# Mutating a minibinder against a bacterial methylase-associated X1 domain-containing protein

The target is a bacterial methylase-associated X1 domain-containing protein.

Target sequence: MFLSALDGFVASHSDVTLKPLEVDLVGQLPPKLRVYLYNATYPPGGRGMGEHKIQLIVPGQARNERGNFNSSGGRIPLLVGYRPDIKVFVLWDAEMYPDFAYSRNVQVLPETIYEAFAQGLGRQIRRLGSGQAEVVIAAEARQLSDAILERQKETLKRLFGAQG

Starting binder sequence: MLSREEIKKAIREIIKEAKKSPDPEDFAEGIVAALKEKFPGIKFSDKRLSRFKNILRRYIGNLSKDELFEMLYDFIESAKQ

The predicted pose of the binder on its target:
């Protein structure tokens, strides 16, 4: 589970049964996060063996409404997928999803997940419909804290770089 | 032309002064004002400054000193071209 993977770094958290999860962290981690956690699943219908995805639905989003990640309160949104059988987390760049249709698919390659399983961390570059490149980070549960640091580094680098 | 070390020294001064302001808006405005003061020969576009200020305001509580340094260095280097 997300919180247990960050054991020793969690100062406080909101009700774990509600989405998003608000987490206060210690150490050298970003101290105030808002975590949108989803199960990463294989697509039905036998698409390529490796395509894993989450479907973006936020609390209160009707089927005909666009959703967004709440960035208020000094909290940075964190978009997280989880594959529990191998304890691998996937971190997408939440800042690249300013609004989205109900149940928007967000995907990761299996080789990225298996890299994380085998080596602790995995990394992929995705090209979105806009033409922008997204760095996606996968992490075995024990490396989740390092992955959060890398996620913030990559997001800030994108936001302040030439693409910004 | 400013040397790498001159840029780094100016950034350290900017961060030291900005850290005196806990309010996110004052922090962001202070950094933008200091960039203009310390680097008068660099033309910072209004759009880039506005975007940079907005990100600073949102991230102030989640930025380490090293991250802020890197952001400022990258922003200045990209504006020199």
């Amino acid at each position: 589970m997300f919180l247990s993977a960050l054991d020793g770094f969690v100062a406080s958290h909101s009700d774990v049964t509600l989405k998003p999860l608000e987490v206060d962290l210690v150490g050298q981690l970003p101290p105030k996060l808002r975590v949108y956690l989803y199960n990463a699943t294989y697509p039905p219908g036998g698409r390529g063996m490796g395509e894993h995805k989450i479907q973006l639905i936020v609390p209160g989003q009707a089927r005909n409404e666009r959703g967004n990640f709440n960035s208020s309160g000094g909290r940075i949104p964190l978009l997280v997928g989880y594959r529990p059988d191998i304890k691998v987390f996937v971190l997408w760049d939440a800042e690249m999803y300013p609004d989205f249709a109900y149940s928007r698919n967000v995907q990761v390659l299996p080789e990225t997940i298996y890299e994380a399983f085998a080596q602790g961390l995995g990394r992929q570059i995705r090209r979105l419909g806009s033409g922008q490149a997204e760095v996606v980070i996968a992490a075995e549960a024990r490396q989740l804290s390092d992955a959060i640091l890398e996620r913030q580094k990559e997001t800030l680098k994108r936001l302040f770089g030439a693409q910004g | 032309m400013l040397s790498r070390e001159e840029i780094k020294k100016a950034i350290r001064e900017i961060i030291k002064e900005a850290k005196k302001s806990p309010d996110p808006e004052d922090f962001a405005e202070g950094i933008v004002a200091a960039l203009k003061e310390k680097f008068p020969g660099i033309k910072f576009s209004d759009k880039r400054l506005s975007r940079f200020k907005n990100i600073l305001r949102r991230y102030i509580g989640n930025l380490s000193k090293d991250e802020l340094f890197e952001m400022l260095y990258d922003f200045i280097e990209s504006a020199k071209q």

All structures and changes in binding described here were predicted, not measured.

## Lys8Arg, Arg51His and Glu67Leu

The binder received arginine in place of Lys8, histidine in place of Arg51 and leucine in place of Glu67. Lys8 had no lasting target contact, Arg51 hydrogen-bonded to the backbone of the target's Gly164 near the like-charged Arg158, and Glu67 hydrogen-bonded to the target's Gln152.

The predicted effect was negative. The variant could not be placed reliably on the target, perhaps because those hydrogen bonds were disturbed.

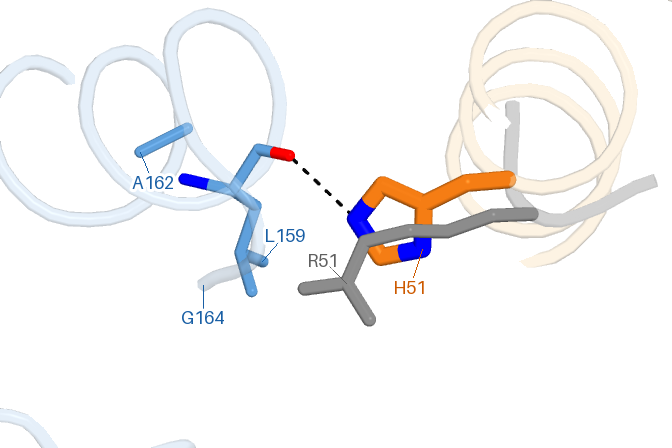
Histidine (orange) in place of Arg51 (gray), with the target's Leu159, Ala162 and Gly164 (blue). Here and below, any dashes link polar atoms that lie close in one sampled model; some don't hold up in repeat predictions, and the text doesn't count them.

## Phe52Tyr, Asn62Leu and Glu67Leu

Tyrosine in place of Phe52 and leucine in place of Asn62 accompanied leucine at 67. Phe52 rested against the target's Phe160. Asn62, in a binder loop, nestled against the target's Pro30, Pro31 and Ile76, hydrogen-bonded to the backbones of Lys32 and Gly74, and bonded through its own backbone to Gln152.

The modelled interface deteriorated sharply, leaving no dependable binding geometry. Leucine approximates asparagine's shape, but its side chain cannot hydrogen-bond, which may have mattered.

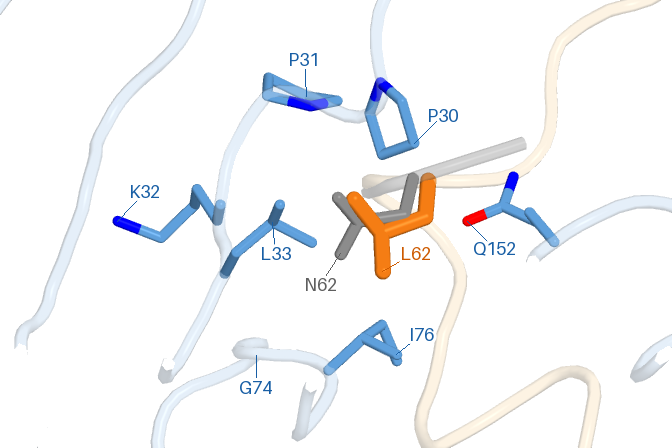
Leucine at 62, overlaid on the earlier pose near the target's Pro31, Lys32 and Gly74.

## Arg58Asn and Asn62Trp

This variant carried asparagine in place of Arg58, which formed a salt bridge with the target's Glu95, and tryptophan in place of the loop's Asn62.

The pair was expected to reduce affinity greatly, and its placement was uncertain. Asparagine lacks arginine's charge and reach, while tryptophan was probably too bulky for the site.

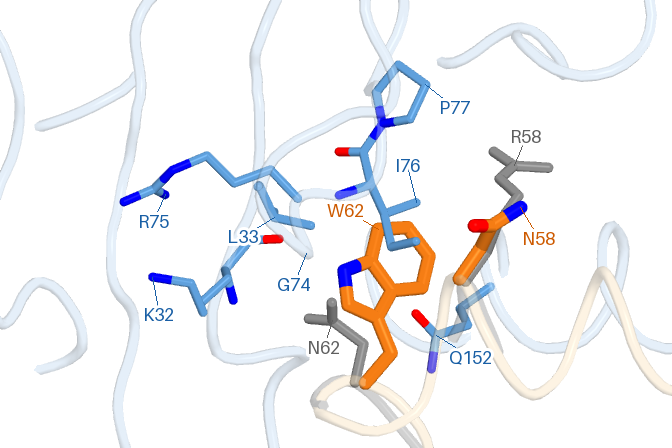
Trp62 and Asn58, overlaid on the earlier pose near the target's Lys32, Gly74 and Ile76.

## Phe52Leu and Asn62Leu

Leucine went in place of both Phe52, the partner of the target's Phe160, and the hydrogen-bonding Asn62.

This was predicted to be severely damaging, and no convincing complex emerged. Glu67 was intact, so losing an aromatic ring, the asparagine's amide or both apparently sufficed.

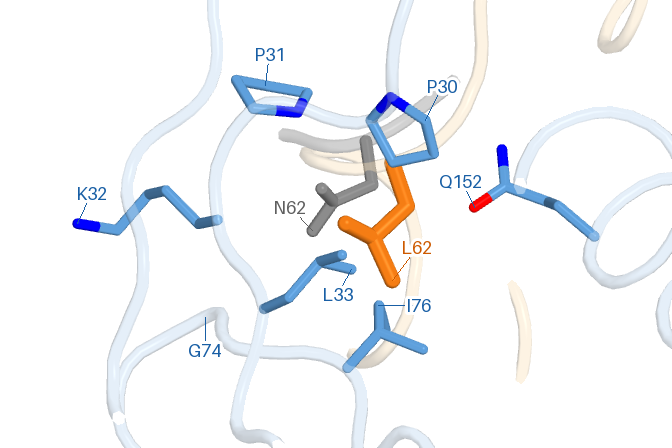
Leucine at 62, superimposed on the earlier pose beside the target's Pro30, Lys32 and Ile76.

## Arg51Glu, Arg58Gln and Asn62Leu

Glutamate in place of Arg51 and glutamine in place of Arg58 joined leucine at 62. The arginines had engaged the target's Gly164 and Glu95, respectively.

The predicted effect was strongly negative, with no trustworthy pose. Any benefit from an opposite charge near the target's Arg158 was presumably outweighed by lost polar bonds.

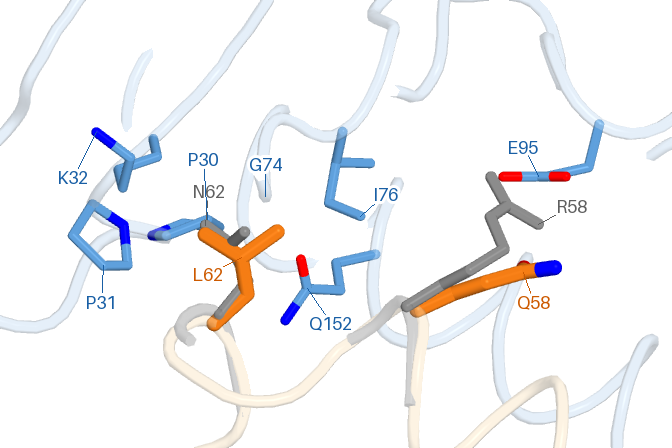
Leu62 and Gln58, overlaid on the earlier pose with the target's Lys32, Gly74 and Glu95.

## Arg51Lys, Tyr59Ser and Glu67Asp

The mutations were lysine in place of Arg51, serine in place of Tyr59 and aspartate in place of Glu67. Tyr59, in the third helix, lay against the target's Ile76, Leu156 and Leu159 and hydrogen-bonded to Glu95.

Affinity was expected to fall steeply, and the binder found no settled position. The other mutations conserved charge, making the loss of tyrosine's ring the likeliest, though unproven, cause.

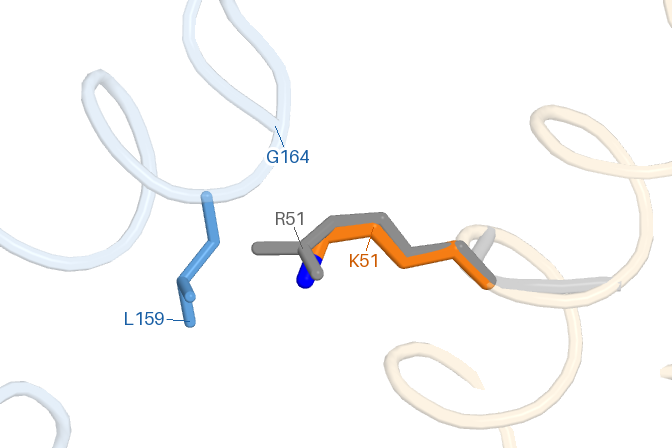
Lysine at 51, overlaid on the earlier pose near the target's Leu159 and Gly164.

## Phe52Leu, Gly61Leu and Asn62Glu

Leucine at 52 returned, with leucine in place of Gly61, which grazed the target's Pro31, and glutamate in place of Asn62, which bonded to the target's backbone.

The modelled interface deteriorated badly and could not be defined reliably. Glutamate cannot donate hydrogen bonds as asparagine does, and replacing glycine may have strained the loop.

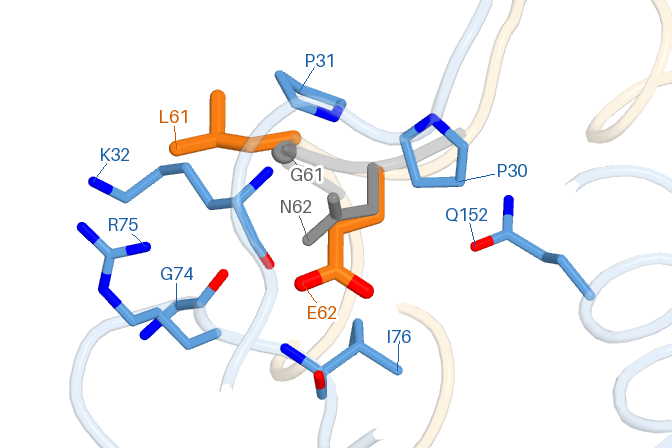
Glu62 and Leu61, overlaid on the earlier pose by the target's Pro31, Lys32 and Gly74.

## Leu63Ile, Asp66Glu and Ser78Ala

The binder took isoleucine in place of Leu63, glutamate in place of Asp66 and alanine in place of Ser78. Only Leu63 had a steady partner, the target's Leu156.

The combination was predicted to be advantageous and became the best design so far. Ile63 lightly touched the target's Gln152 and Leu156, Ala78 brushed Phe160 and Gly161, and Glu66 made no lasting contact. These contacts explain little, although alanine and glutamate may have stabilized the fourth helix.

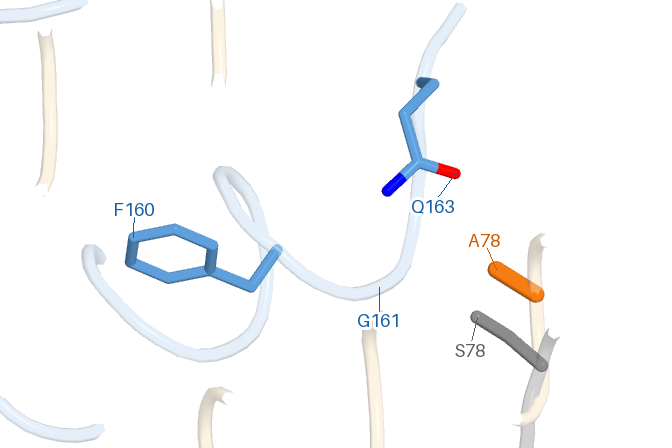
Alanine at 78 beside the target's Phe160, Gly161 and Gln163.

## Arg58Leu and Tyr59Leu

On this new background, leucine went in place of Arg58 and Tyr59, both bonded to the target's Glu95.

The mutations were expected to reduce affinity. The binder adopted a different pose, with Leu58 against the target's Ala118 and Gln119, and Leu59 against Phe117 and Ala118. The bonds to Glu95 had probably helped specify the original position.

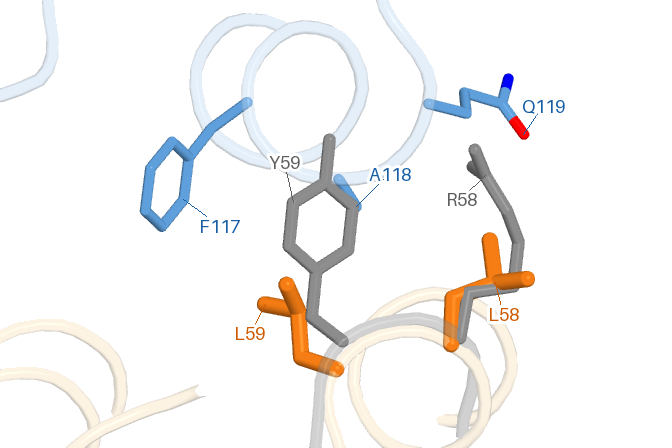
Leu58 and Leu59 near the target's Phe117, Ala118 and Gln119, with the old binder overlaid on the new pose.

## Ile55Leu, Asn62Met and Glu67Leu

Leucine in place of Ile55 and methionine in place of Asn62 were combined with leucine at 67. Ile55 sat against the target's Leu159 and Phe160, while the other two residues supplied hydrogen bonds.

The predicted effect was heavily negative, and the docking was unreliable. Removing the polar groups at 62 and 67 seemed more consequential than exchanging isomers at 55.

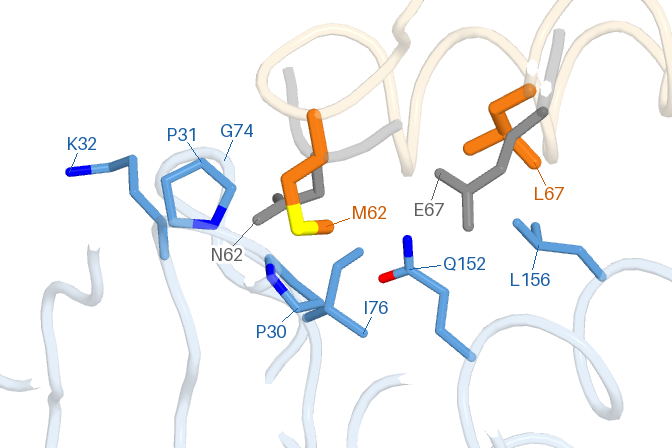
Met62 and Leu67, overlaid on the earlier pose with the target's Lys32, Gly74, Gln152 and Leu156.

## Ile55Leu, Leu56Val and Met71Gly

Leucine at 55 was tried again, with valine in place of Leu56 and glycine in place of Met71. Leu56 skimmed the target's Phe160, and Met71 pressed against Leu156 and Phe160.

The modelled interface improved, and all three mutations were carried forward. Leu55 kept isoleucine's partners, while Val56 and Gly71 only brushed the target's Phe160. The binder's Ile63 and Glu67 now leaned on the target's Leu156, suggesting that removing bulk let the helices settle closer.

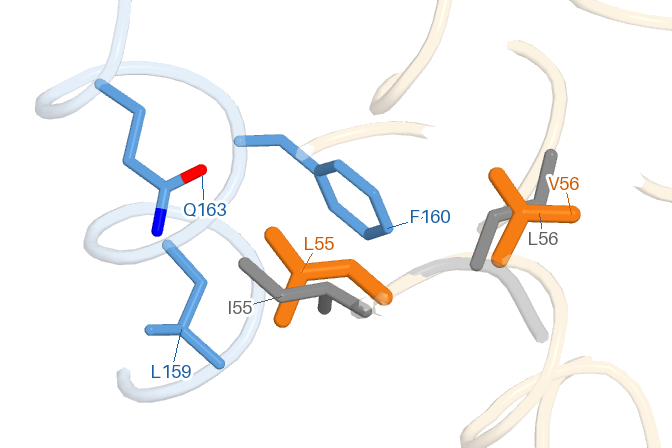
Leu55 and Val56 with the target's Leu159, Phe160 and Gln163.

## Arg51Glu, Asn62His and Ala78Leu

This variant had glutamate in place of Arg51, now without a steady partner, histidine in place of the target-bonded Asn62, and leucine in place of Ala78, which grazed the target's Gly161.

It was predicted to be very damaging. Glu51 found no partner, though Leu78 reached the target's Gln163 and the binder's Asp74 met Gly161. His62 kept most of asparagine's contacts but lost the bond to the target's Lys32, and Glu67 lost its bond to Gln152. The added packing apparently did not compensate.

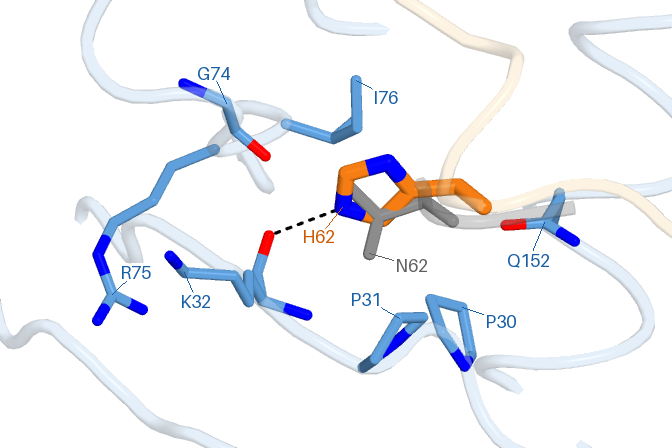
Histidine at 62 among the target's Pro30, Pro31, Lys32, Gly74 and Ile76.

## Ser45Thr and Arg48His

Threonine went in place of Ser45, in a loop, and histidine in place of Arg48, in the third helix. Neither old residue contacted the target consistently.

The pair was expected to enhance affinity and became the best design so far. Thr45 remained uninvolved, but His48 hydrogen-bonded to the backbone of the target's Ala162 and lay against Gln163 and Gly164. The binder's Arg51 and Gln81 also gained bonds to Gln163. Securing this tail of the target probably explained the gain.

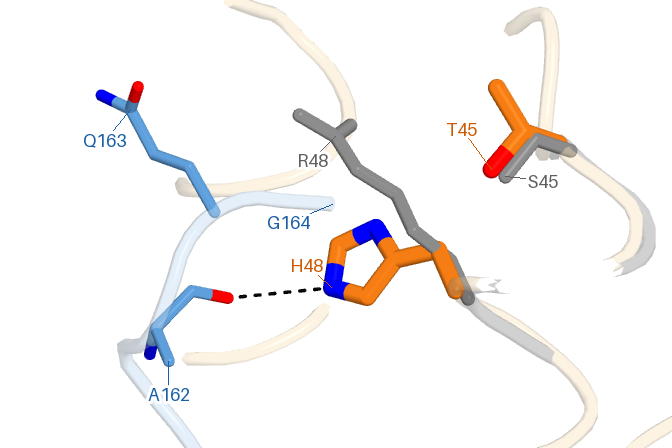
His48 and Thr45 with the target's Ala162, Gln163 and Gly164.

## Phe52Ala, Asn62Met and Glu67Leu

Alanine in place of Phe52, the neighbor of the target's Phe160, accompanied methionine at 62 and leucine at 67, both replacing hydrogen-bonding residues.

The modelled interface deteriorated greatly, with no credible pose. Aromatic packing and polar anchors were removed together, so their contributions could not be separated.

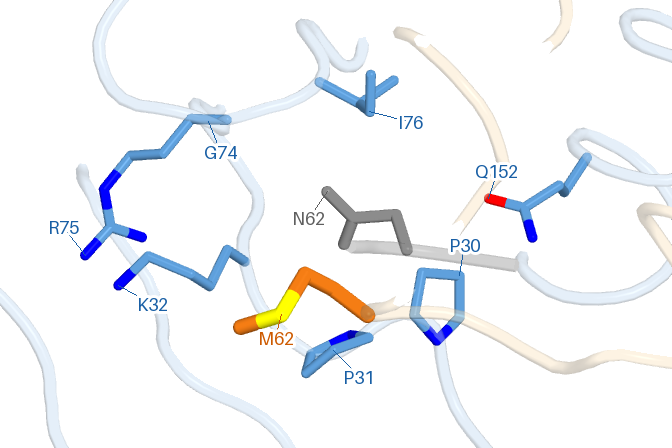
Methionine at 62, overlaid on the earlier pose near the target's Lys32, Gly74 and Ile76.

## His48Leu and Leu55Met

The binder received leucine in place of His48, which held the target's tail, and methionine in place of Leu55, which touched the target's Leu159 and Phe160.

The predicted effect was strongly negative. Met55 retained those partners, but Leu48 had no steady contact. The binder's Arg51 and Gln81 lost their bonds to the target's Gln163, and Asp74 left Phe160. Histidine had plausibly organized this region, although methionine may have contributed to the loss.

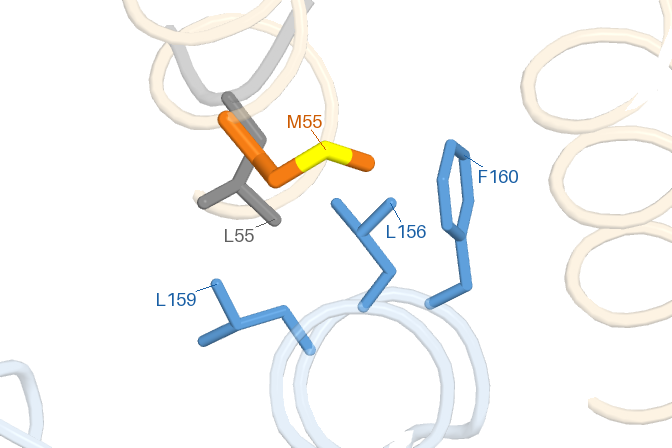
Methionine at 55 beside the target's Leu156, Leu159 and Phe160.

## Met1Ser, Asn62Met and Glu67Leu

Serine in place of Met1, which had no regular target contact, joined methionine at 62 and leucine at 67, replacing partners of the target's Gln152.

Affinity was expected to drop sharply, and the placement was again doubtful. With position 1 outside the interface, the two lost polar side chains were the probable cause.

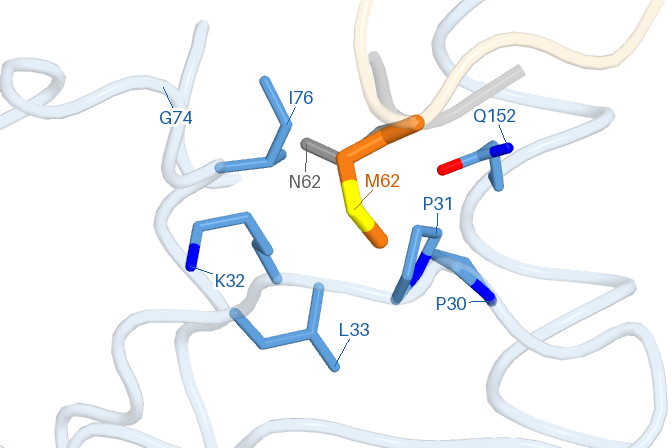
Methionine at 62, superimposed on the earlier pose by the target's Pro31, Lys32 and Gln152.

## Arg51Thr, Tyr59Arg and Ile63Asn

The mutations were threonine in place of Arg51, arginine in place of Tyr59 and asparagine in place of Ile63. Arg51 bonded to the backbones of the target's Ala162 and Gln163, while Tyr59 and Ile63 both covered Leu156.

They were predicted to be highly damaging and gave no reliable complex. Arginine might have paired with the target's Glu95, but polar replacements probably suited the hydrophobic patch poorly.

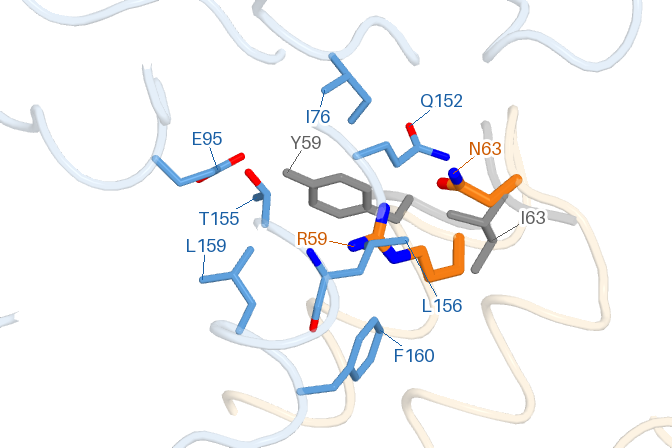
Arg59 and Asn63, overlaid on the earlier pose with the target's Ile76, Glu95, Leu156 and Leu159.

## Arg51His and Glu67Leu

Histidine went in place of Arg51, bonded to the target's tail, and leucine in place of Glu67, which bonded to the target's Gln152 and touched Leu156.

The modelled interface deteriorated markedly. His51 bonded instead to the backbone of the target's Leu159, and Leu67 lay against Gln152, Lys153 and Leu156 without a hydrogen bond. The binder's His48 and Asn62 lost contact with the target's Gly164 and Pro30, respectively, suggesting that both ends of the interface had loosened.

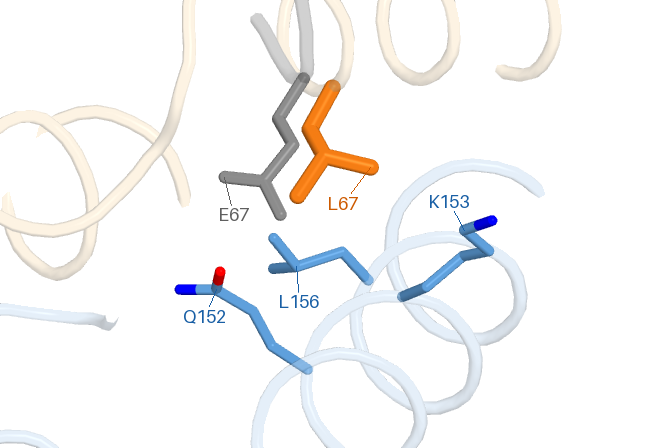
Leucine at 67 against the target's Gln152, Lys153 and Leu156.

## The final design and what the target favors

The best design overall carried Thr45, His48, Leu55, Val56, Ile63, Glu66, Gly71 and Ala78. It was predicted to bind far better than the starting design, with a confidently modelled interface.

Final binder sequence: MLSREEIKKAIREIIKEAKKSPDPEDFAEGIVAALKEKFPGIKFTDKHLSRFKNLVRRYIGNISKEELFEGLYDFIEAAKQ

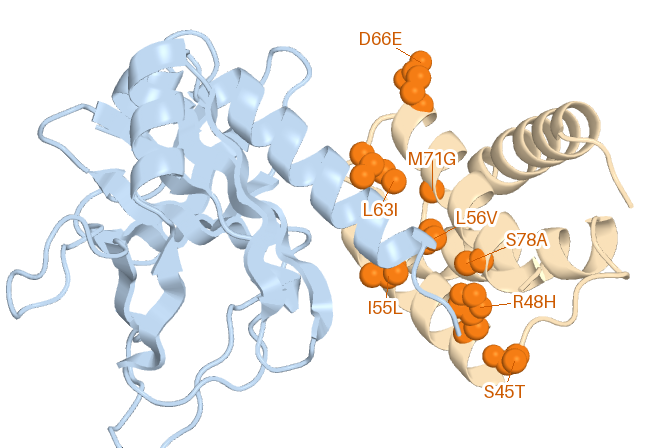
The final complex, with the target pale blue, the binder pale orange and the changed side chains as orange spheres.

The predictions favor a hydrophobic center held by polar anchors. The binder's Phe52, Leu55, Val56, Tyr59 and Ile63 covered the target's Leu156, Leu159 and Phe160, and the small Gly71 and Ala78 appeared to suit the edge of that patch.

Around the center, the predictions favor asparagine at binder position 62 for the backbones of the target's Lys32 and Gly74, arginine at 58 and tyrosine at 59 for Glu95, and glutamate at 67 for Gln152. Histidine at 48 and arginine at 51, helped by Gln81, suited the target's tail.

The changes to avoid are hydrophobic replacements of these anchors and loss of the aromatic rings at 52 and 59. Every variant lacking Asn62 was predicted to fare far worse, although each also carried other mutations, so the weight of any single position remains an inference.